# Substitutions in a nanobody against a Bradyrhizobium response regulator

The target is a two-component response regulatory protein from Bradyrhizobium.

Target sequence: MRILVVDDQKDVRAMISMVLRVNQFDVVEAGTATAGLQLFREQAFDAAIVDIYLEESNGLDLVSGLRALMPDLPVVAVSGMSAFDGAAMSDELTRVVYLQKPFRPAELMHAVELARTAVKDNKSAASLSACAG

Starting nanobody, numbered sequentially along the chain: EVQLVESGGGLVQTGGSLRLSCTASGSISSFDMMGWYRQVPGTQYELVAGISSGGSTWYEDSVKGRFTISRDNAKNTLYLQMNSLKPEDTGMYYCAGLLPYSLPPSWGQGTQVTVSS

Modelled complex:
């Protein structure tokens, strides 16, 4: 299973990639939304992990772009903010699992499984961190 | 803050072996996952090997069968056994650890490995 990881913070991206690789996933990394979208056009992916706060772009705009290409793409959106509201109302952002930083490896792996289930069951995914706050 | 300290690097000839060690100021059992990265100056660092707290391992393709990652909680040490070394293995090797609810990873300061032809 191949996962696209998009995060502009190199050390955070390295952490996410290590967790996924040790859990036997293939990982392709991108440091920008543009690079992520290009890689997505060039290869087949089974899920994406996207940081909401990318450099000069909103990571949720990237999710919308990826979902335009693959409507049922499992997505985990990662955020450093303790509270998240707002843009999750668009149709393309339904069934996105939100994961608040910091998190443990097991929480990342659970979020990936929730994202895969959410697109299968046609349910809007609730963020574990959003439910806490 | 947990500090990680690498040792065991050095100069070795092609075909030789080295064993890298990484000790922690706290217990290594507190890390959810640990790994070894390497970097040639001016390049991105790359994950060489990783190990979960449950013992699952991962190796980069170029080192499979030659390198072995292990952890010894009683000695509070993460190891990288490197066999059949090649000039391409030359670089600075960093120990990294993922503490619960911490980002980014904890990093060591590195130990140099130089493999001569």
């Amino acid at each position: 299973m191949r996962i696209l990881v998009v995060d502009d913070q190199k050390d955070v991206r390295a952490m996410i990639s290590m967790v996924l690789r040790v859990n036997q996933f293939d990982v392709v990394e991108a440091g920008t939304a543009t690079a992520g979208l290009q890689l997505f056009r060039e290869q087949a992916f089974d899920a994406a992990i996207v940081d909401i706060y990318l450099e000069e772009s909103n990571g949720l705009d990237l999710v919308s772009g990826l979902r335009a290409l693959m409507p049922d793409l499992p997505v985990v959106a990662v955020s450093g903010m303790s509270a998240f509201d707002g843009a999750a109302m668009s149709d393309e952002l339904t069934r996105v699992v939100y994961l608040q930083k910091p998190f443990r490896p097991a929480e990342l792996m659970h979020a990936v499984e929730l994202a895969r289930t959410a697109v299968k069951d046609n349910k809007s995914a609730a963020s574990l961190s959003a439910c806490a706050g | 803050e947990v500090q990680l300290v690498e040792s065991g690097g050095g100069l070795v000839q092609t075909g030789g072996s080295l064993r890298l060690s990484c000790t922690a100021s706290g217990s290594i059992s507190s890390f959810d996952m640990m790994g070894w990265y390497r970097q040639v100056p001016g390049t991105q660092y790359e994950l060489v090997a990783g190990i979960s707290s449950g013992g699952s391992t991962w190796y980069e393709d170029s080192v499979k069968g030659r390198f072995t990652i292990s952890r010894d909680n009683a000695k509070n040490t993460l190891y990288l056994q490197m066999n059949s070394l090649k000039p391409e293995d030359t670089g600075m090797y960093y120990c990294a650890g993922l503490l619960p609810y911490s980002l980014p990873p904890s990093w060591g300061q590195g130990t140099q490995v130089t493999v001569s032809s």

No binding measurement supports anything below: the structures and the outcomes alike are computed predictions.

## T57I, W58N and P100N

The first mutant carries T57I and W58N in CDR2 and P100N in CDR3. Its computed binding goes down sharply against the starting nanobody, which remains the reference. There, the backbone of T57 hydrogen-bonds to target Q24, W58 lies against target R21 and V22, and P100 rests on target R104. The mutant is not placed with confidence, so no new contacts can be read. Loss of the broad tryptophan surface may contribute, but the three changes are not separated.

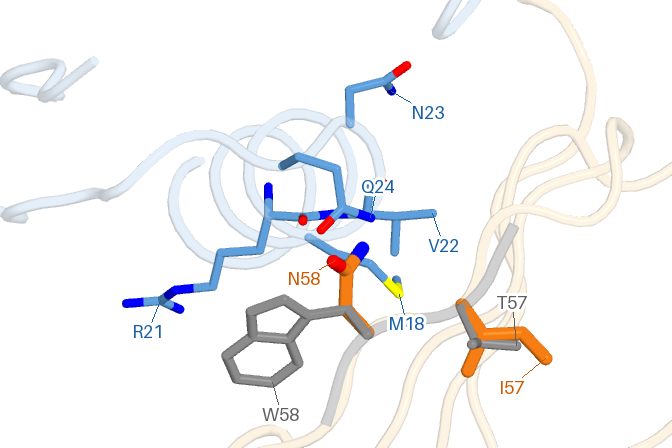
Close-up of W58N and T57I laid onto the earlier design's pose, with the old side chains gray, the new ones orange and target residues M18, R21, V22, N23 and Q24 blue. Only one of the repeated predictions is pictured each time, with dashes for its possible hydrogen bonds; the description keeps to bonds found in a majority of the models.

## D32Y, G35V and P105N

This mutant combines D32Y and G35V in CDR1 with P105N in CDR3, and it comes out far behind in the prediction. The reference is unchanged. In it, D32 forms a salt bridge with target R104 and touches target P105, G35 sits at the edge of target M18, and binder P105 covers target D11 and M15. Tyrosine brings no negative charge to face R104, a likely part of the loss. The model gives no reliable placement, and the shares of G35V and P105N stay unknown.

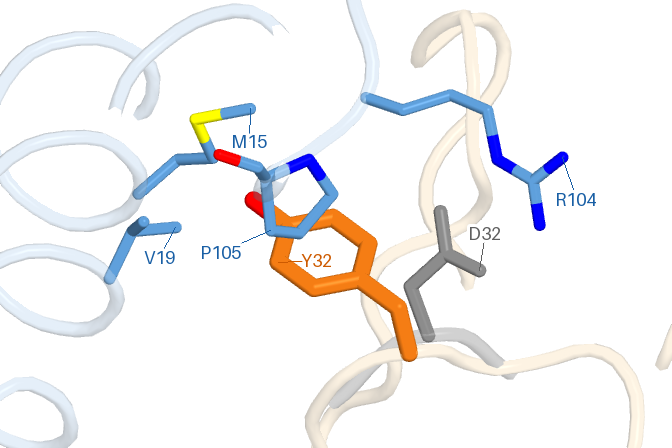
Close-up of D32Y laid onto the earlier design's pose, with target residues M15, V19, R104 and P105.

## S52H, S56K and P105A

Substitutions S52H and S56K in CDR2 are joined here by P105A in CDR3. Computed binding again goes down by a large margin, and the reference stands. Both serines only graze target V22, whereas binder P105 makes fuller contact with target D11 and M15. Alanine offers less surface there, which may matter. With no dependable model of the bound mutant, the effect cannot be assigned to any one position.

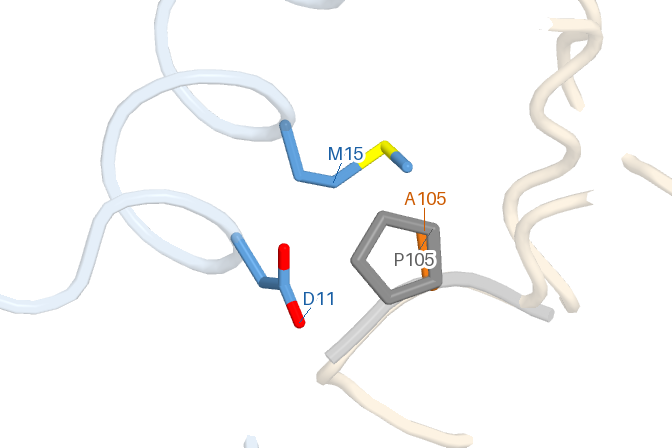
Close-up of P105A, with target residues D11 and M15.

## L98F

L98F, a single CDR3 substitution, comes out ahead in the prediction and becomes the reference. L98 rests against target M15 and M18; F98 keeps both and adds A14. The larger aromatic side chain probably fills this mostly nonpolar patch better. The gain has costs elsewhere: Y37 loses its hydrogen bond to the backbone of target A14, and binder L103 and P105 both give up contact with M15. As the only change, L98F accounts for the whole predicted improvement.

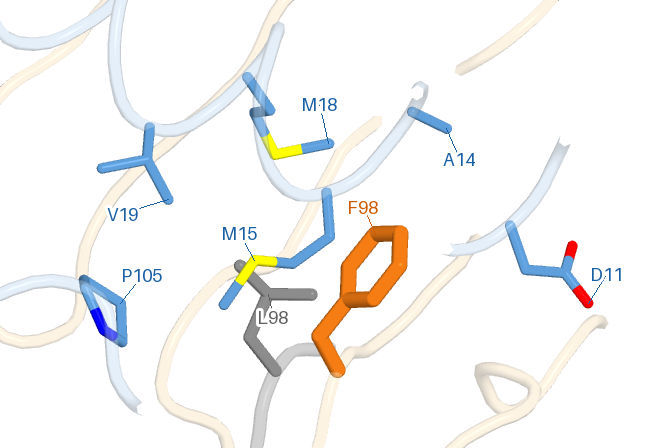
Close-up of L98F, with target residues D11, A14, M15, M18, V19 and P105.

## S56A, Y101R and P104V

With S56A in CDR2 and Y101R and P104V in CDR3, computed binding falls far below the reference, which is kept. Y101 lies against target P102, F103, R104 and E107 and hydrogen-bonds to E107. R101 replaces that bond with a salt bridge to E107 and also hydrogen-bonds to the backbone of P102, but it leaves F103. The missing aromatic ring is one plausible cause. A56 still only brushes target V22, while V104 loses the slight contact P104 had with target D11. New contacts from Y45 to K10, and from L103 to M15 and F103, do not rescue the mutant.

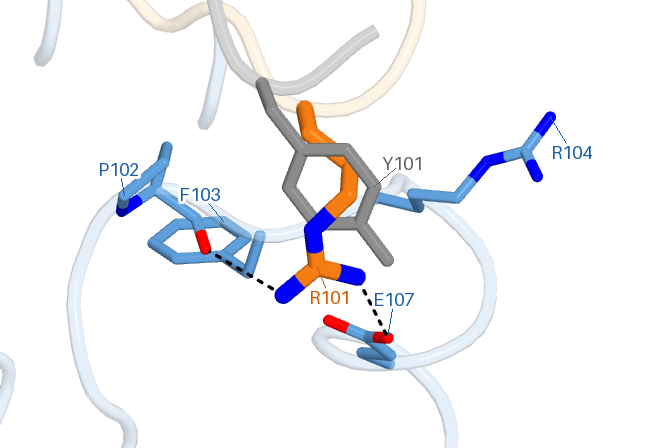
Close-up of Y101R, with target residues P102, F103, R104 and E107.

## M33T

M33T changes one CDR1 residue, and the mutant lands far behind in the prediction, leaving the reference as it was. M33 touches target M18, V19, V22 and P105; T33 keeps the first three and loses P105. Threonine is smaller and more polar, probably a poorer match for this oily surface. Other contacts shift too: D32 loses its salt bridge with target R104, and Y101 leaves F103 and E107. Y37, L47 and F98 each gain a contact, so the contact list alone does not fully explain so large a drop.

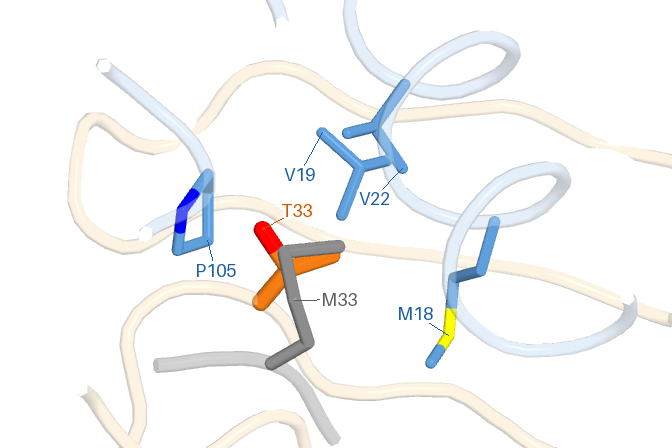
Close-up of M33T, with target residues M18, V19, V22 and P105.

## F98L, S102L and P105I

Three CDR3 substitutions, F98L, S102L and P105I, give a mutant whose computed binding goes down, though less drastically than with M33T. The reference stays. L98 keeps target M15 and gains P105 but loses A14 and M18, consistent with a smaller side chain covering less of the patch. I105 holds target D11 and adds M15 and M18, while L102 makes no lasting contact. Farther off, D32 loses its salt bridge with target R104 and P100 leaves the same residue. The individual contributions remain unresolved.

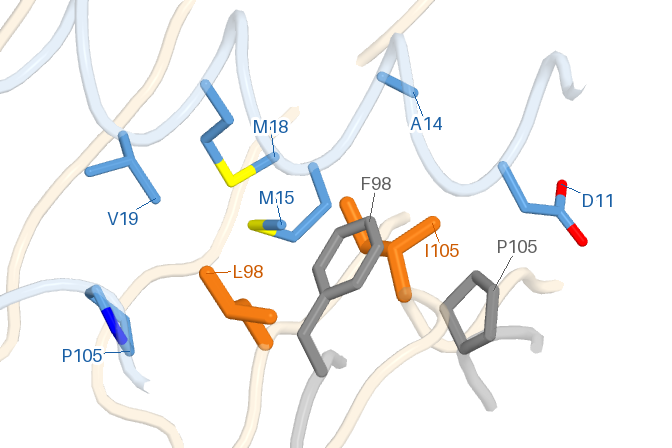
Close-up of F98L and P105I, with target residues D11, A14, M15, M18, V19 and P105.

## S56W, T57W and W58A

This CDR2 mutant places tryptophan at two neighboring positions, S56W and T57W, and removes it at the next, W58A. It comes out far behind in the prediction, so the reference carries on. S56 and T57 make only marginal contact with target V22, T57 also reaching Q24, whereas W58 covers R21 and V22. Alanine cannot supply that aromatic surface, a likely weakness. The model does not settle on a bound arrangement, so whether the new tryptophans also do harm is unclear.

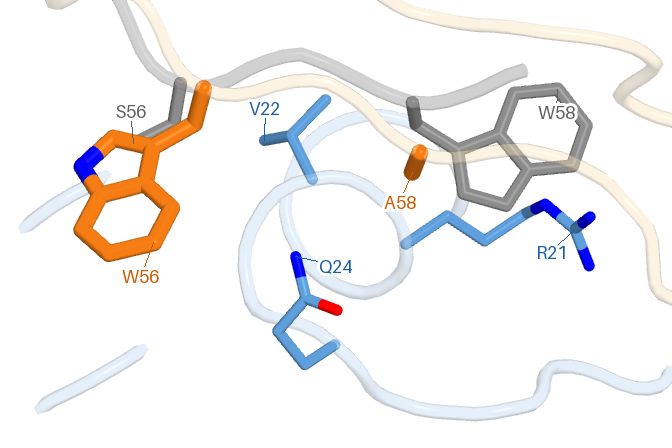
Close-up of W58A and S56W, with target residues R21, V22 and Q24.

## G50R

G50R, a lone CDR2 substitution, sends computed binding down sharply, and the reference does not change. G50 lies at the margin of target M18 and V22. Arginine is long and charged, and probably cannot be accommodated beside these nonpolar residues. The predicted complex is too uncertain to show where it goes, but no other substitution shares the blame.

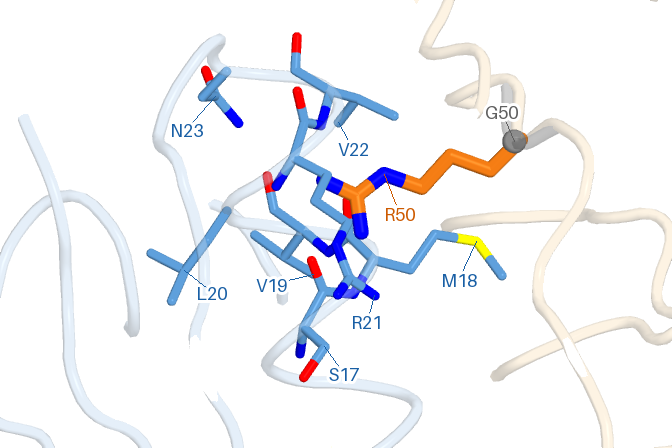
Close-up of G50R laid onto the earlier design's pose, with target residues S17, M18, V19, L20, R21, V22 and N23.

## S52G, T57H and Y101I

Here S52G and T57H in CDR2 accompany Y101I in CDR3. The mutant falls well short of the reference in computed binding and is not carried forward. S52 and T57 have only light contacts, with target V22 and, for T57, Q24. Y101 does more, touching P102, F103, R104 and E107 and hydrogen-bonding to E107. Isoleucine has no aromatic ring, which may weaken this contact region. No trustworthy arrangement emerges, and the three effects cannot be divided.

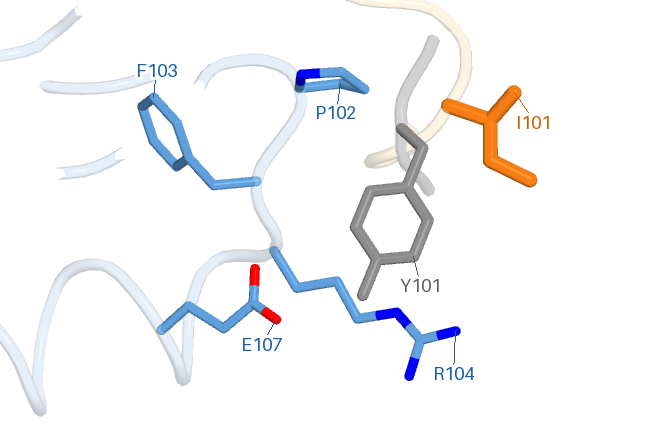
Close-up of Y101I, with target residues P102, F103, R104 and E107.

## G50L and P104I

G50L in CDR2 is paired with P104I in CDR3, and the pair comes out far behind in the prediction. The reference is retained. G50 sits lightly beside target M18 and V22, and P104 beside target D11. Leucine is nonpolar, yet much larger than glycine, so lack of room at position 50 is a reasonable suspicion. The bound form is not confidently modelled, and the part played by P104I is unknown.

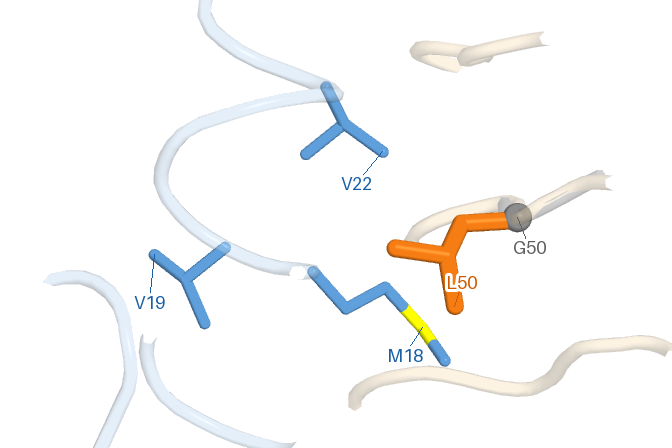
Close-up of G50L laid onto the earlier design's pose, with target residues M18, V19 and V22.

## S56K and P104H

S56K in CDR2 and P104H in CDR3 together raise computed binding, and this mutant becomes the reference. K56 rests against target V22 and hydrogen-bonds to N23, where S56 made only slight contact. H104 hydrogen-bonds to target D11 and lies against it, strengthening what had been a marginal touch by proline. Polar side chains facing polar target residues probably help, although the two contributions are not separated. S56K also occurs in the far weaker mutant with S52H and P105A, so it does not guarantee a gain.

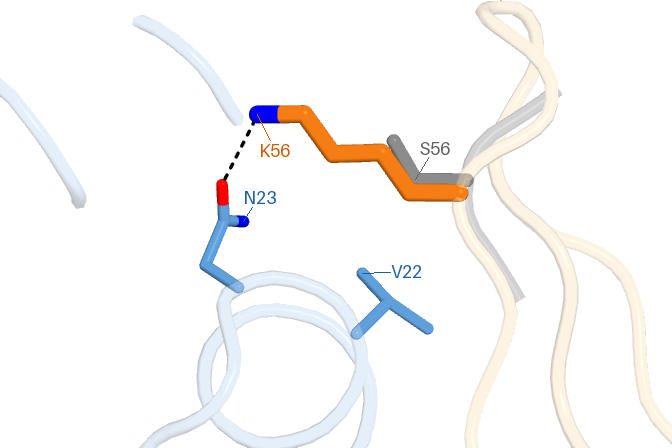
Close-up of S56K, with target residues V22 and N23.

## D32F, T57I and P100R

This mutant joins D32F in CDR1, T57I in CDR2 and P100R in CDR3. Computed binding drops far below the reference, which remains in place. D32 pairs with target R104 through a salt bridge, and P100 lies against the same arginine. Phenylalanine removes the negative charge, a probable handicap. T57 has only slight contact with V22 and Q24. The mutant's placement is unreliable, and the combined result does not isolate any substitution.

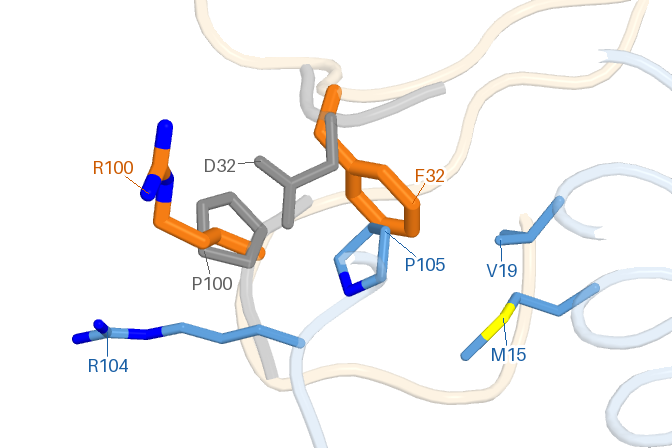
Close-up of D32F and P100R, with target residues M15, V19, R104 and P105.

## M33I, T57V and F98Y

M33I in CDR1, T57V in CDR2 and F98Y in CDR3 form a mutant that comes out ahead in the prediction and becomes the reference. I33 keeps target M18, V19 and V22 but loses P105. The backbone of V57 hydrogen-bonds to Q24, a contact the starting nanobody also made with threonine. Y98 gives up A14 and M18, keeps M15, adds D11, and hydrogen-bonds to the backbone of both D11 and M15. Tyrosine's added polar group may help by allowing these bonds, but the gain belongs to the trio.

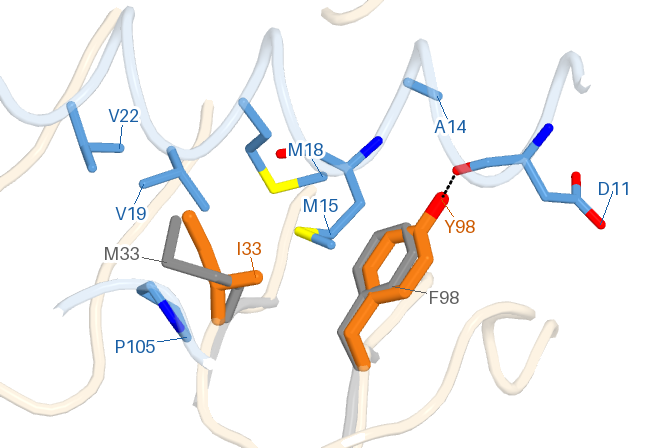
Close-up of F98Y and M33I, with target residues D11, A14, M15, M18, V19, V22 and P105.

## W58R

W58R, a single CDR2 substitution, comes out far behind in the prediction, and the reference is kept. W58 lies against target R21 and V22. Arginine lacks the tryptophan's broad aromatic surface, the likeliest reason for the loss. The model finds no convincing position for the mutant, but the drop itself can be assigned to this one change.

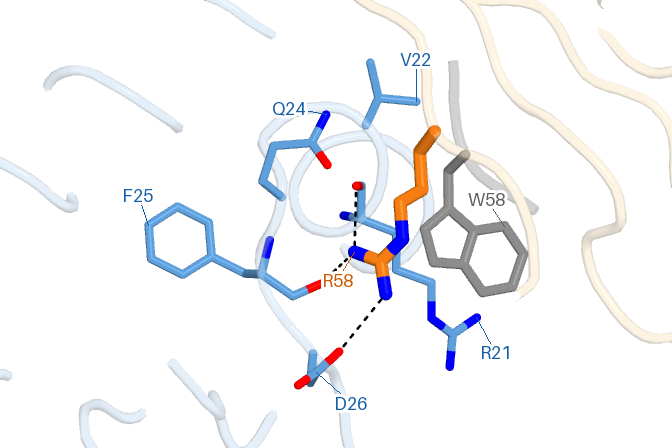
Close-up of W58R, with target residues R21, V22, Q24, F25 and D26.

## The final design

The overall best is the mutant that adds M33I, T57V and F98Y to S56K and P104H. It differs from the starting nanobody at five positions, and its computed binding is far higher.

Final nanobody: EVQLVESGGGLVQTGGSLRLSCTASGSISSFDIMGWYRQVPGTQYELVAGISSGGKVWYEDSVKGRFTISRDNAKNTLYLQMNSLKPEDTGMYYCAGYLPYSLHPSWGQGTQVTVSS

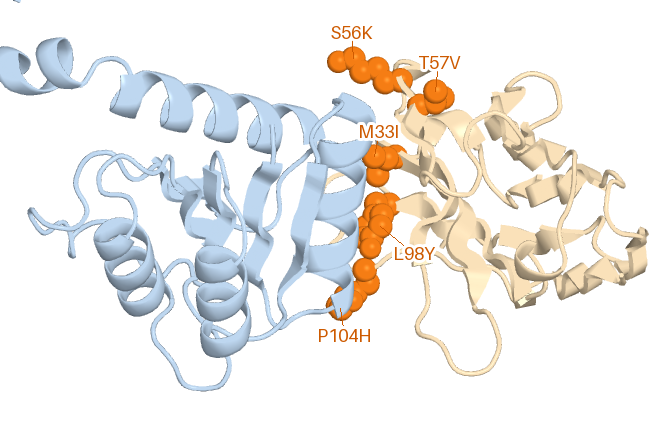
The whole final complex, with the target pale blue, the binder pale orange and the side chains that differ from the start shown as orange spheres.

## What this target wants from a binder

The predictions favor a nonpolar CDR1 residue at position 33, facing target M18, V19 and V22: threonine alone is costly, while isoleucine appears in a winning trio. At position 98, an aromatic side chain suits the surface around target M15. Phenylalanine beats leucine on its own, and tyrosine adds hydrogen bonds in the final design.

Tryptophan at position 58 is worth keeping over target R21 and V22; arginine fails there alone, and asparagine and alanine occur only in losing combinations. Position 50 favors glycine, since arginine is harmful alone and leucine loses in a pair.

Other lessons are less certain because edits came together. Aspartate at 32 suits target R104, and tyrosine at 101 suits the region from P102 to E107. Histidine at 104 offers polar contact with D11, while lysine at 56 can reach N23 but has mixed results. Valine at 57 is compatible with the backbone bond to Q24, though threonine can make it too. Proline at 100 and 105 is best left alone for now, as every mutant that replaces either one is predicted to be weaker, always alongside other changes.